How does a small protein grip a surface on which acids, bases and greasy side chains lie close together? Any polar group it buries must give up water and find a new partner, and a charge that suits one neighbor may repel the next. That is the problem posed by a site, made mostly of β-strands, on the [ribosomal protein bS18]-alanine N-acetyltransferase of Suttonella indologenes. The binder is a 112-residue nanobody, numbered sequentially along its chain rather than by an antibody scheme. All structures here, and all judgments of whether binding rises, falls or holds, come from computation rather than measurement.

Target sequence: MQVQALAVEAQVYSPQAADALAAIWEDGILLAFACWRSVLDEAELLAIAVAPICRGKGLGKRLLSQLIALWQAQALKIIFLEVREHNLIAQSVYKHCGFREIGRRHAYYPPLRNEIEREDAVLMQKEC

Starting nanobody: EVQLVESGGGLVQAGGSLRLSCVASGIPLSSPYMAWYRQPPGNERDWVATIRIGGTDYADSVKGRFTVSRDNAKNTLYLQMNSLEPEDTATYYCWDAKREIWGQGTLVTVSS

Computed backbone of the complex, before any changes:
Amino acid sequence: MQVQALAVEAQVYSPQAADALAAIWEDGILLAFACWRSVLDEAELLAIAVAPICRGKGLGKRLLSQLIALWQAQALKIIFLEVREHNLIAQSVYKHCGFREIGRRHAYYPPLRNEIEREDAVLMQKEC
Amino acid sequence: EVQLVESGGGLVQAGGSLRLSCVASGIPLSSPYMAWYRQPPGNERDWVATIRIGGTDYADSVKGRFTVSRDNAKNTLYLQMNSLEPEDTATYYCWDAKREIWGQGTLVTVSS
């Protein structure tokens, strides 16, 4: 419930029952979550979000770093993700964690709140 | 060497259907993340549909009419195209994200 609410607020994919999920909680309050799926030795990060009151403090990068360590321990070989082309902060975090751009999908994302135009998706991957 | 080979294109009347196939050659199964793109005559290649671990996604212009699927045992990606319109006329390409390779393309012509 808090996870679904944060996903809607952050305008990211909402986790489904089959997804793997990691979350950071403090005193019953959701601070951040990530969800992914894996098949064989590959995985896709489907969403990662940080509660508004915790943004700008590096929590998303720390969660992602912990997940990468987990995925490496599980012997995953490649991780995919998609991100809005204008989300340069997230892209920088992903690049710092070893992801690189490998493709784009034109006009994939609907406009953000108060915007008119659709936005490309940037596909990134990391080899473990 | 890994290659992607598309087939199933051709001439079809508006309202008709076609099923495209993309066969991956080589021993390893293709990446879970694959896509279809199309290049209309005189235009740039544009995204059509994606199949990935998280599910399937479609461009708004084809949603409800096209279905992407795969048969991993046959190393084949499919694009079922229904209710075809003249604006669907294009060369259709498959793409493998892991290997960053494209197929040669298959031409679909939809006549009115």

Each variant is made from the best design so far, called the reference, and is compared with it. The first reference is the starting nanobody, which the modelling cannot place reliably on the target.

The first variant changes binder Glu100 to Asn in CDR3, trading an acid for a shorter, neutral amide. Without a dependable pose, Glu100 has no known partners. The predicted effect on binding is detrimental. The variant is no easier to place, so no contact explains the loss, and Glu100 stays.

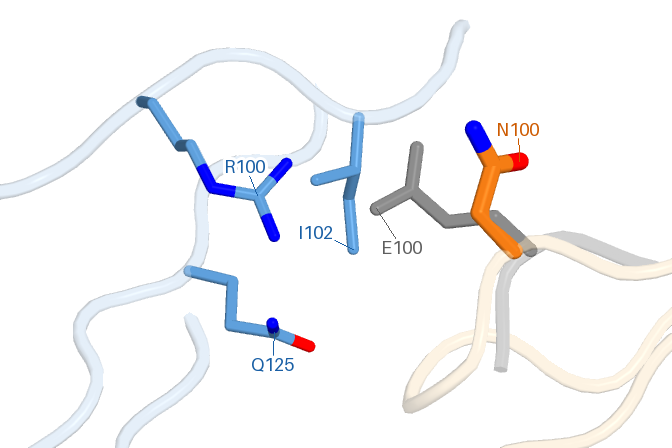
Glu100 to Asn near target Arg100, Ile102 and Gln125, with the old side chain in gray, the new one in orange and target residues in blue. Here and below, any dashes link polar atoms that lie close in one sampled model; the discussion ignores those that don't recur across predictions.

In CDR2, binder Thr50 to Ser removes a methyl group and keeps the hydroxyl, at a position whose contacts are also unknown. This mutant should bind the target less avidly than the reference. Its pose remains uncertain, and we learn only that a conservative substitution can still carry a predicted cost.

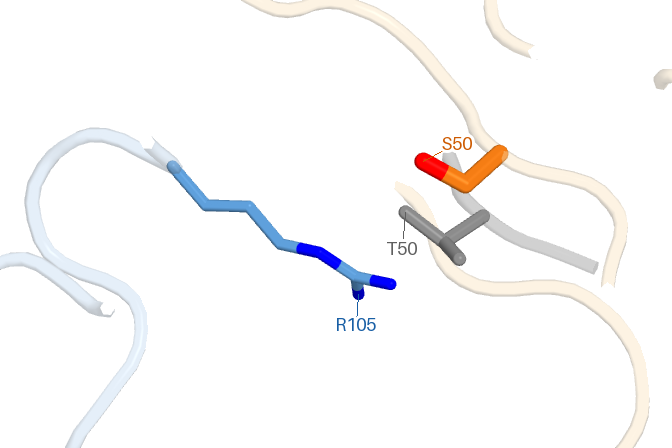
Thr50 to Ser, shown with target Arg105.

Binder Glu100 to Tyr replaces the same CDR3 acid, still without assignable contacts, with an aromatic ring. Predicted affinity decreases, and again no trustworthy complex emerges. Asn and Tyr differ greatly in shape but both lack the negative charge, so that charge may be useful.

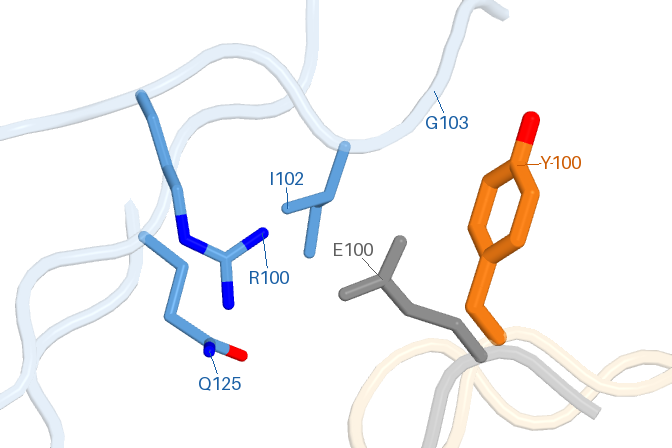
Glu100 to Tyr, with target Arg100, Ile102, Gly103 and Gln125.

Binder Ala97 to Met puts a long, flexible hydrophobic chain into CDR3, where the alanine's neighbors are not yet defined. The computed effect on binding is unfavorable. The variant has no settled placement either, which leaves the cause open.

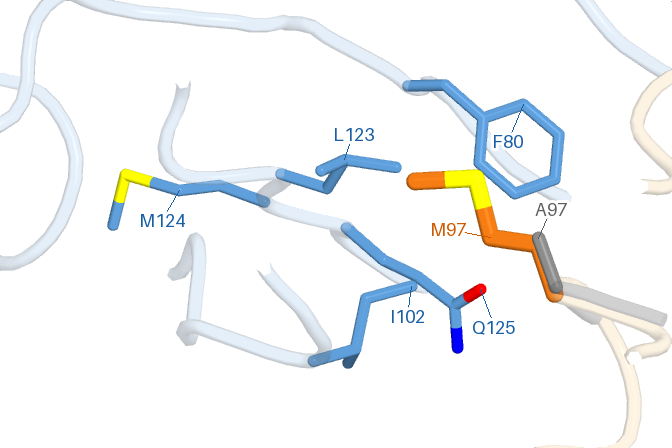
Ala97 to Met among target Phe80, Ile102, Leu123 and Gln125.

Binder Asp57 to Phe exchanges a small CDR2 acid of unknown role for a nonpolar ring. The mutant is expected to bind less tightly than the reference. With the docking still unresolved, we cannot tell whether the lost charge or the added bulk is responsible.

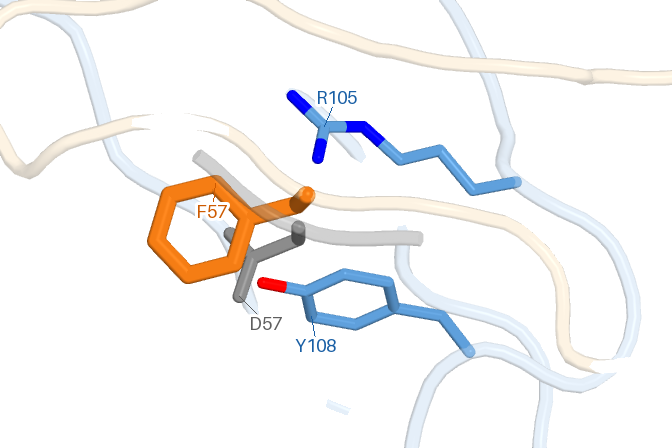
Asp57 to Phe beside target Arg105 and Tyr108.

In CDR1, binder Tyr33 to Leu gives up both a ring and a hydroxyl, neither of which can yet be assigned a partner. Modelled affinity falls. There is no reliable structure to explain why, and the starting nanobody remains the reference.

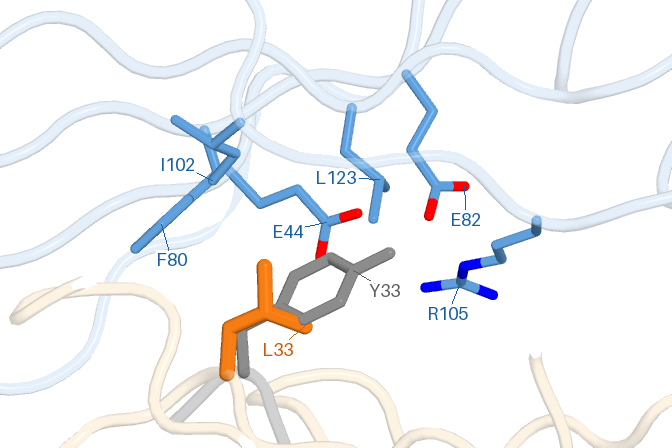
Tyr33 to Leu, with target residues including Phe80, Glu82, Arg105 and Leu123.

Binder Gly54 to Ser adds a small polar side chain to CDR2, at a glycine with no established contacts. The predicted effect on binding is favorable, and the complex now has a credible pose. Ser54 hydrogen-bonds to target Glu44, with both backbone and side chain taking part. A hydroxyl suits a carboxylate neighbor, and serine is less flexible than glycine, so it plausibly anchors and steadies the loop. This variant becomes the reference.

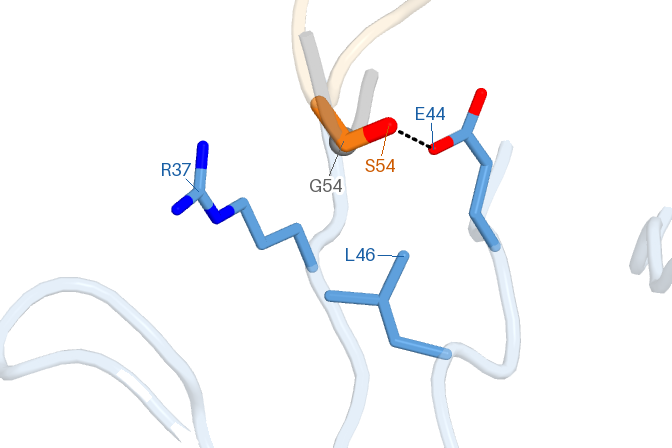
Gly54 to Ser, with target Arg37, Glu44 and Leu46.

Next door, binder Ile53 to Trp enlarges a side chain that nestles against target Arg37, Ser38, Val39, Ala43 and Glu44. The mutant should bind less avidly than the reference. It can no longer be placed with confidence. The indole may simply be too large for a niche that isoleucine fills.

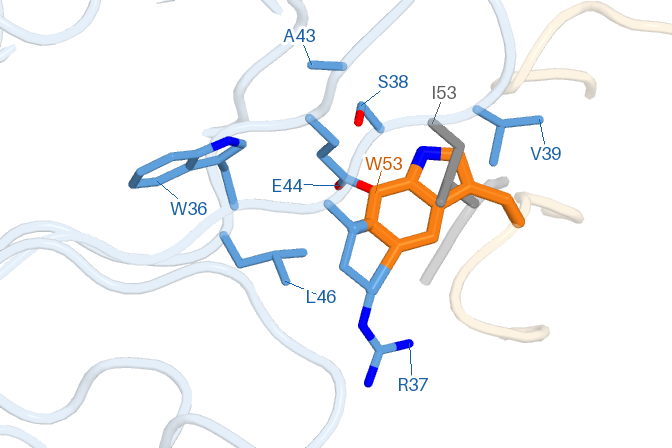
Ile53 to Trp, with target residues including Arg37, Ser38, Val39, Ala43 and Glu44.

Binder Ile53 to Asn offers that same niche a polar side chain closer to the original size. Predicted affinity drops sharply, and the pose is again lost. Beside target Val39 and Ala43, an amide would probably shed water without finding good hydrogen bonds in return.

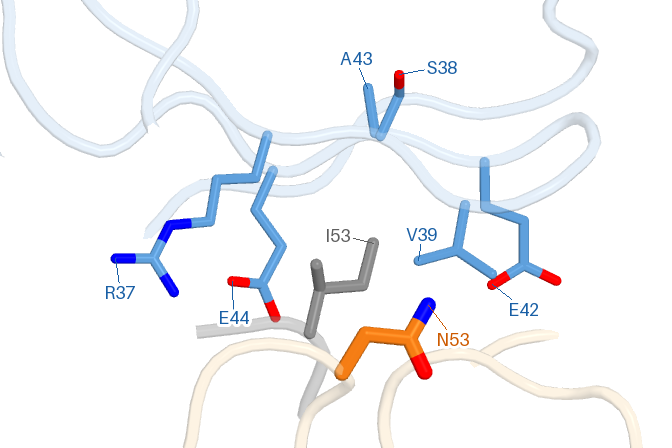
Ile53 to Asn, laid onto the earlier design's pose, with target Arg37, Ser38, Val39, Glu42, Ala43 and Glu44.

Binder Ala97 to Ser adds a hydroxyl to a methyl group that, in the reference, rests against target Phe80. The computed effect is strongly detrimental, and no dependable pose survives. Taken with the earlier methionine result, this suggests a snug, nonpolar spot that welcomes neither polarity nor extra length.

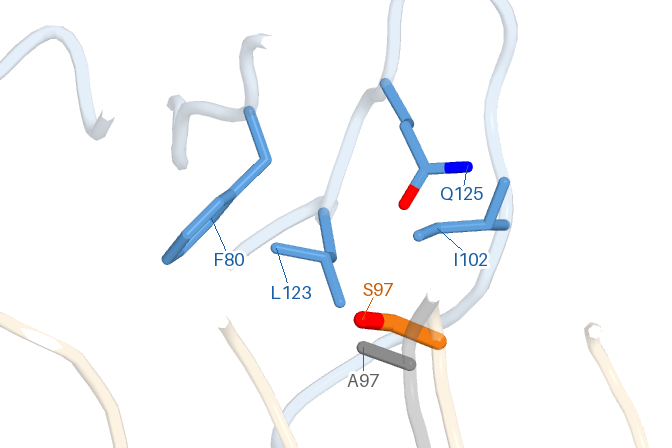
Ala97 to Ser, with target Phe80, Ile102, Leu123 and Gln125.

Binder Lys98 to Arg keeps the positive charge of a CDR3 residue that forms salt bridges with target Asp41 and Glu42 and lies against Ile78. This mutant should bind more avidly than the reference. Arg98 retains those interactions and also packs against Glu42. Its broad, flat guanidinium group likely fits the neighboring acids better than lysine's compact ammonium tip. Arg98 is carried forward.

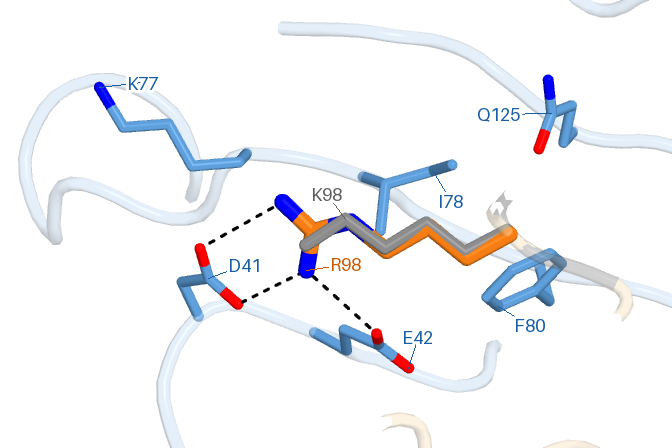
Lys98 to Arg, with target residues including Asp41, Glu42 and Ile78.

Binder Ile53 to Asp introduces a charge where the isoleucine now touches target Arg37, Ser38, Val39 and Ala43. Expected affinity decreases steeply, and the placement becomes unreliable. Arg37 might look like a partner, but a carboxylate here would probably be partly buried and close to target Glu44. Both polar replacements cost more than tryptophan did, which points to a need for hydrophobicity as well as fit.

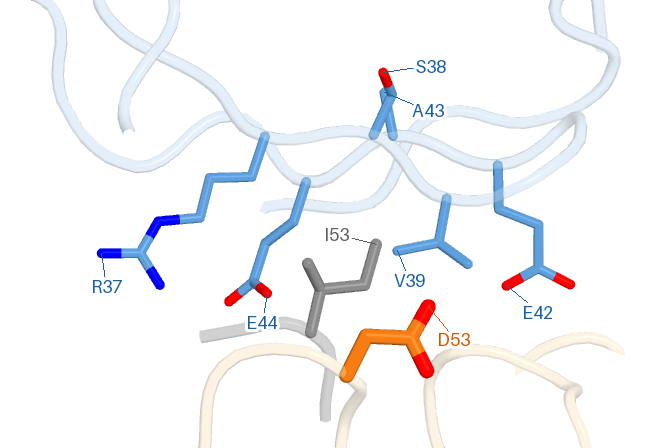
Ile53 to Asp, laid onto the earlier design's pose, with target Arg37, Ser38, Val39, Glu42, Ala43 and Glu44.

Binder Arg52 to Lys alters a CDR2 residue in mixed company. The arginine lies against target Glu44, forms salt bridges with Glu44 and Glu82, and hydrogen-bonds to Tyr108, but it also sits near the like charge of Arg105. The predicted effect on binding is favorable. Lys52 keeps the salt bridges and the positive neighbor, loses the Tyr108 bond in this model, and binder Ile53 regains contact with Glu44. The contacts do not fully explain the gain, though a slimmer cation may fit this crowded spot more easily. Lys52 joins the reference.

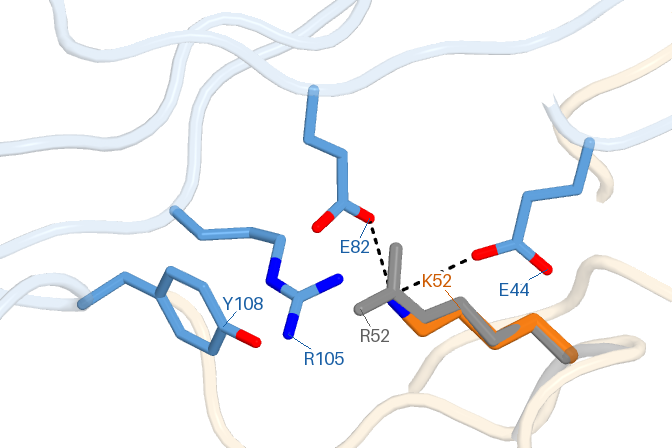
Arg52 to Lys, with target Glu44, Glu82, Arg105 and Tyr108.

Binder Ser54 to Gly restores the original residue, removing the serine that hydrogen-bonds to target Glu44. The mutant is expected to bind less well than the reference. Gly54 only grazes Arg37, and even the backbone bond to Glu44 disappears. This supports the idea that serine helps position the loop as well as supplying a hydroxyl, and Ser54 is kept.

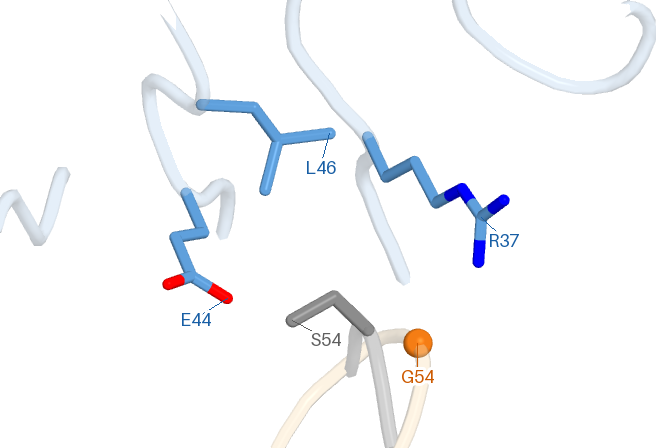
Ser54 to Gly, with target Arg37, Glu44 and Leu46.

In CDR1, binder Pro32 to Ser replaces a rigid ring that leans on target Glu42. Predicted affinity increases. Ser32 preserves that contact and adds backbone and side-chain hydrogen bonding to Glu42. Proline has neither a backbone NH nor a hydroxyl, so serine probably satisfies an acid that proline could only cover. Elsewhere, binder Tyr33 comes to rest against Glu82, and Ile53 gains a backbone hydrogen bond with Glu44. This variant becomes the reference.

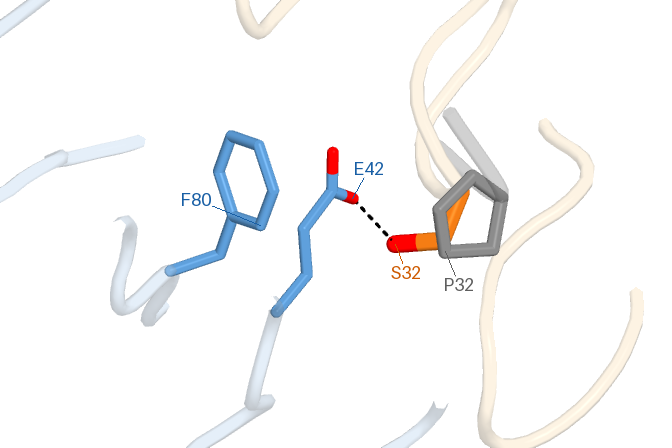
Pro32 to Ser, with target Glu42 and Phe80.

Binder Arg98 to Tyr puts a neutral aromatic in place of the cation that pairs with target Asp41 and Glu42 and packs against Glu42 and Ile78. The modelled effect on binding is detrimental. Tyr98 keeps only the Ile78 contact. Since lysine and arginine both make the salt bridges, positive charge appears to be the main requirement here, and Arg98 stays.

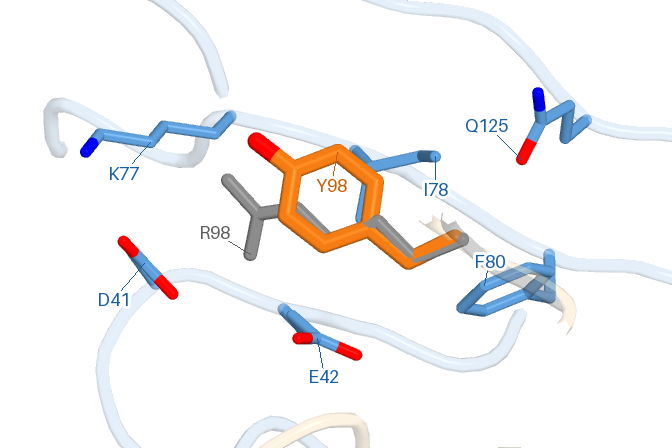
Arg98 to Tyr, with target residues including Asp41, Glu42 and Ile78.

Binder Tyr33 to Gln removes a ring that contacts target Phe80, Glu82 and Leu123, along with a hydroxyl that hydrogen-bonds to Glu82 and Arg105. This mutant should bind more tightly than the reference. Gln33 still touches Phe80 and Leu123 and bonds to Arg105, but it lets go of Glu82.

The neighbors adjust too. Binder Thr50 now packs against Arg105 and hydrogen-bonds to it, and Lys52 settles against Glu82, while Asp57 loses its packing and salt bridge with Arg105. A slimmer side chain may leave room for this rearrangement. Size is unlikely to be everything, because leucine, which cannot bond to Arg105, fared poorly in the starting design. Gln33 is carried forward.

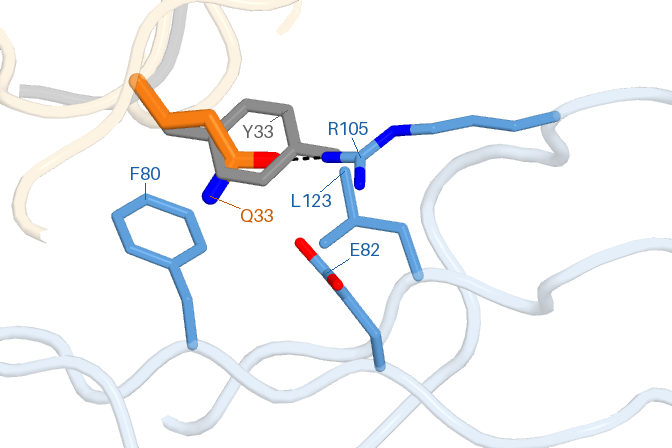
Tyr33 to Gln, with target Phe80, Glu82, Arg105 and Leu123.

Binder Lys52 to Leu removes the charge near target Arg105. In the reference, this lysine packs against Glu44 and Glu82, forms salt bridges with both, and has a hydrogen bond to Tyr108. Predicted affinity decreases greatly. Leu52 hardly reaches any of these residues. New hydrogen bonds, from binder Ser30 and the Ser31 backbone to Glu42 and from Gln33 to Glu82, do not make up the loss. Pairing with the acids seems to be worth much more than relieving the repulsion from Arg105.

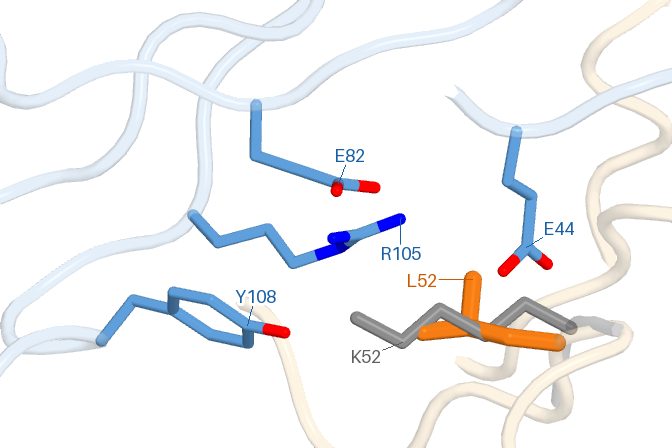
Lys52 to Leu, with target Glu44, Glu82, Arg105 and Tyr108.

The best design overall therefore carries Pro32 to Ser, Tyr33 to Gln, Arg52 to Lys, Gly54 to Ser and Lys98 to Arg. It is predicted to bind far better than the starting nanobody, and its interface is modelled with confidence.

Final nanobody: EVQLVESGGGLVQAGGSLRLSCVASGIPLSSSQMAWYRQPPGNERDWVATIKISGTDYADSVKGRFTVSRDNAKNTLYLQMNSLEPEDTATYYCWDARREIWGQGTLVTVSS

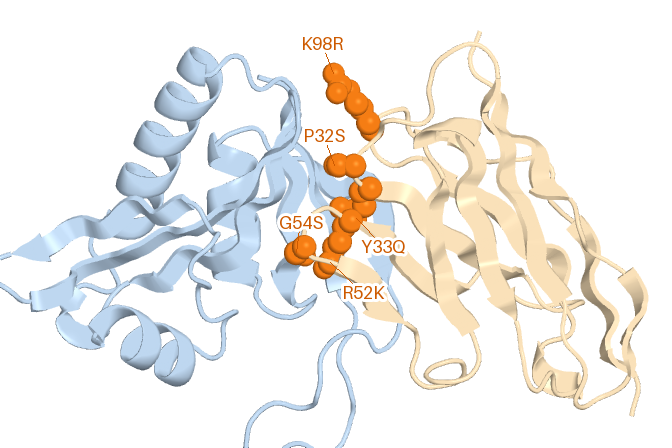
The whole final complex, with the target in pale blue, the binder in pale orange and the side chains that differ from the start as orange spheres.

What the predictions favor, above all, is a binder that answers the target's acids. They call for a cation at binder position 52, preferably lysine, to pair with target Glu44 and Glu82, and another at 98, preferably arginine, for Asp41 and Glu42. Serines at binder positions 32 and 54 supply hydrogen bonds to Glu42 and Glu44, respectively. The nonpolar contacts seem to need a close fit, with isoleucine at 53 against target Val39 and Ala43, and alanine at 97 against Phe80. At 33, the preference is for a slim polar residue that can touch Phe80 and Leu123 while bonding to Arg105.

The final model also suggests why some early mutations were unfavorable. Binder Glu100 forms a salt bridge with target Arg100 and a hydrogen bond with Gln125, Thr50 engages Arg105, and Asp57 bonds to Tyr108. Further support comes from positions that were never varied: binder Trp95 lies against target Ile102 and Leu123, Trp47 against Arg105 and Tyr108, Tyr37 bonds to the Arg104 backbone, and Asp60 pairs with Arg118.

The predictions argue against removing the charge at binder positions 52, 98 or 100, adding polarity or bulk at 53 or 97, and leaving glycine at 54. On this surface, they reward small adjustments that give the target's charged groups a partner while preserving the close nonpolar fit beside them.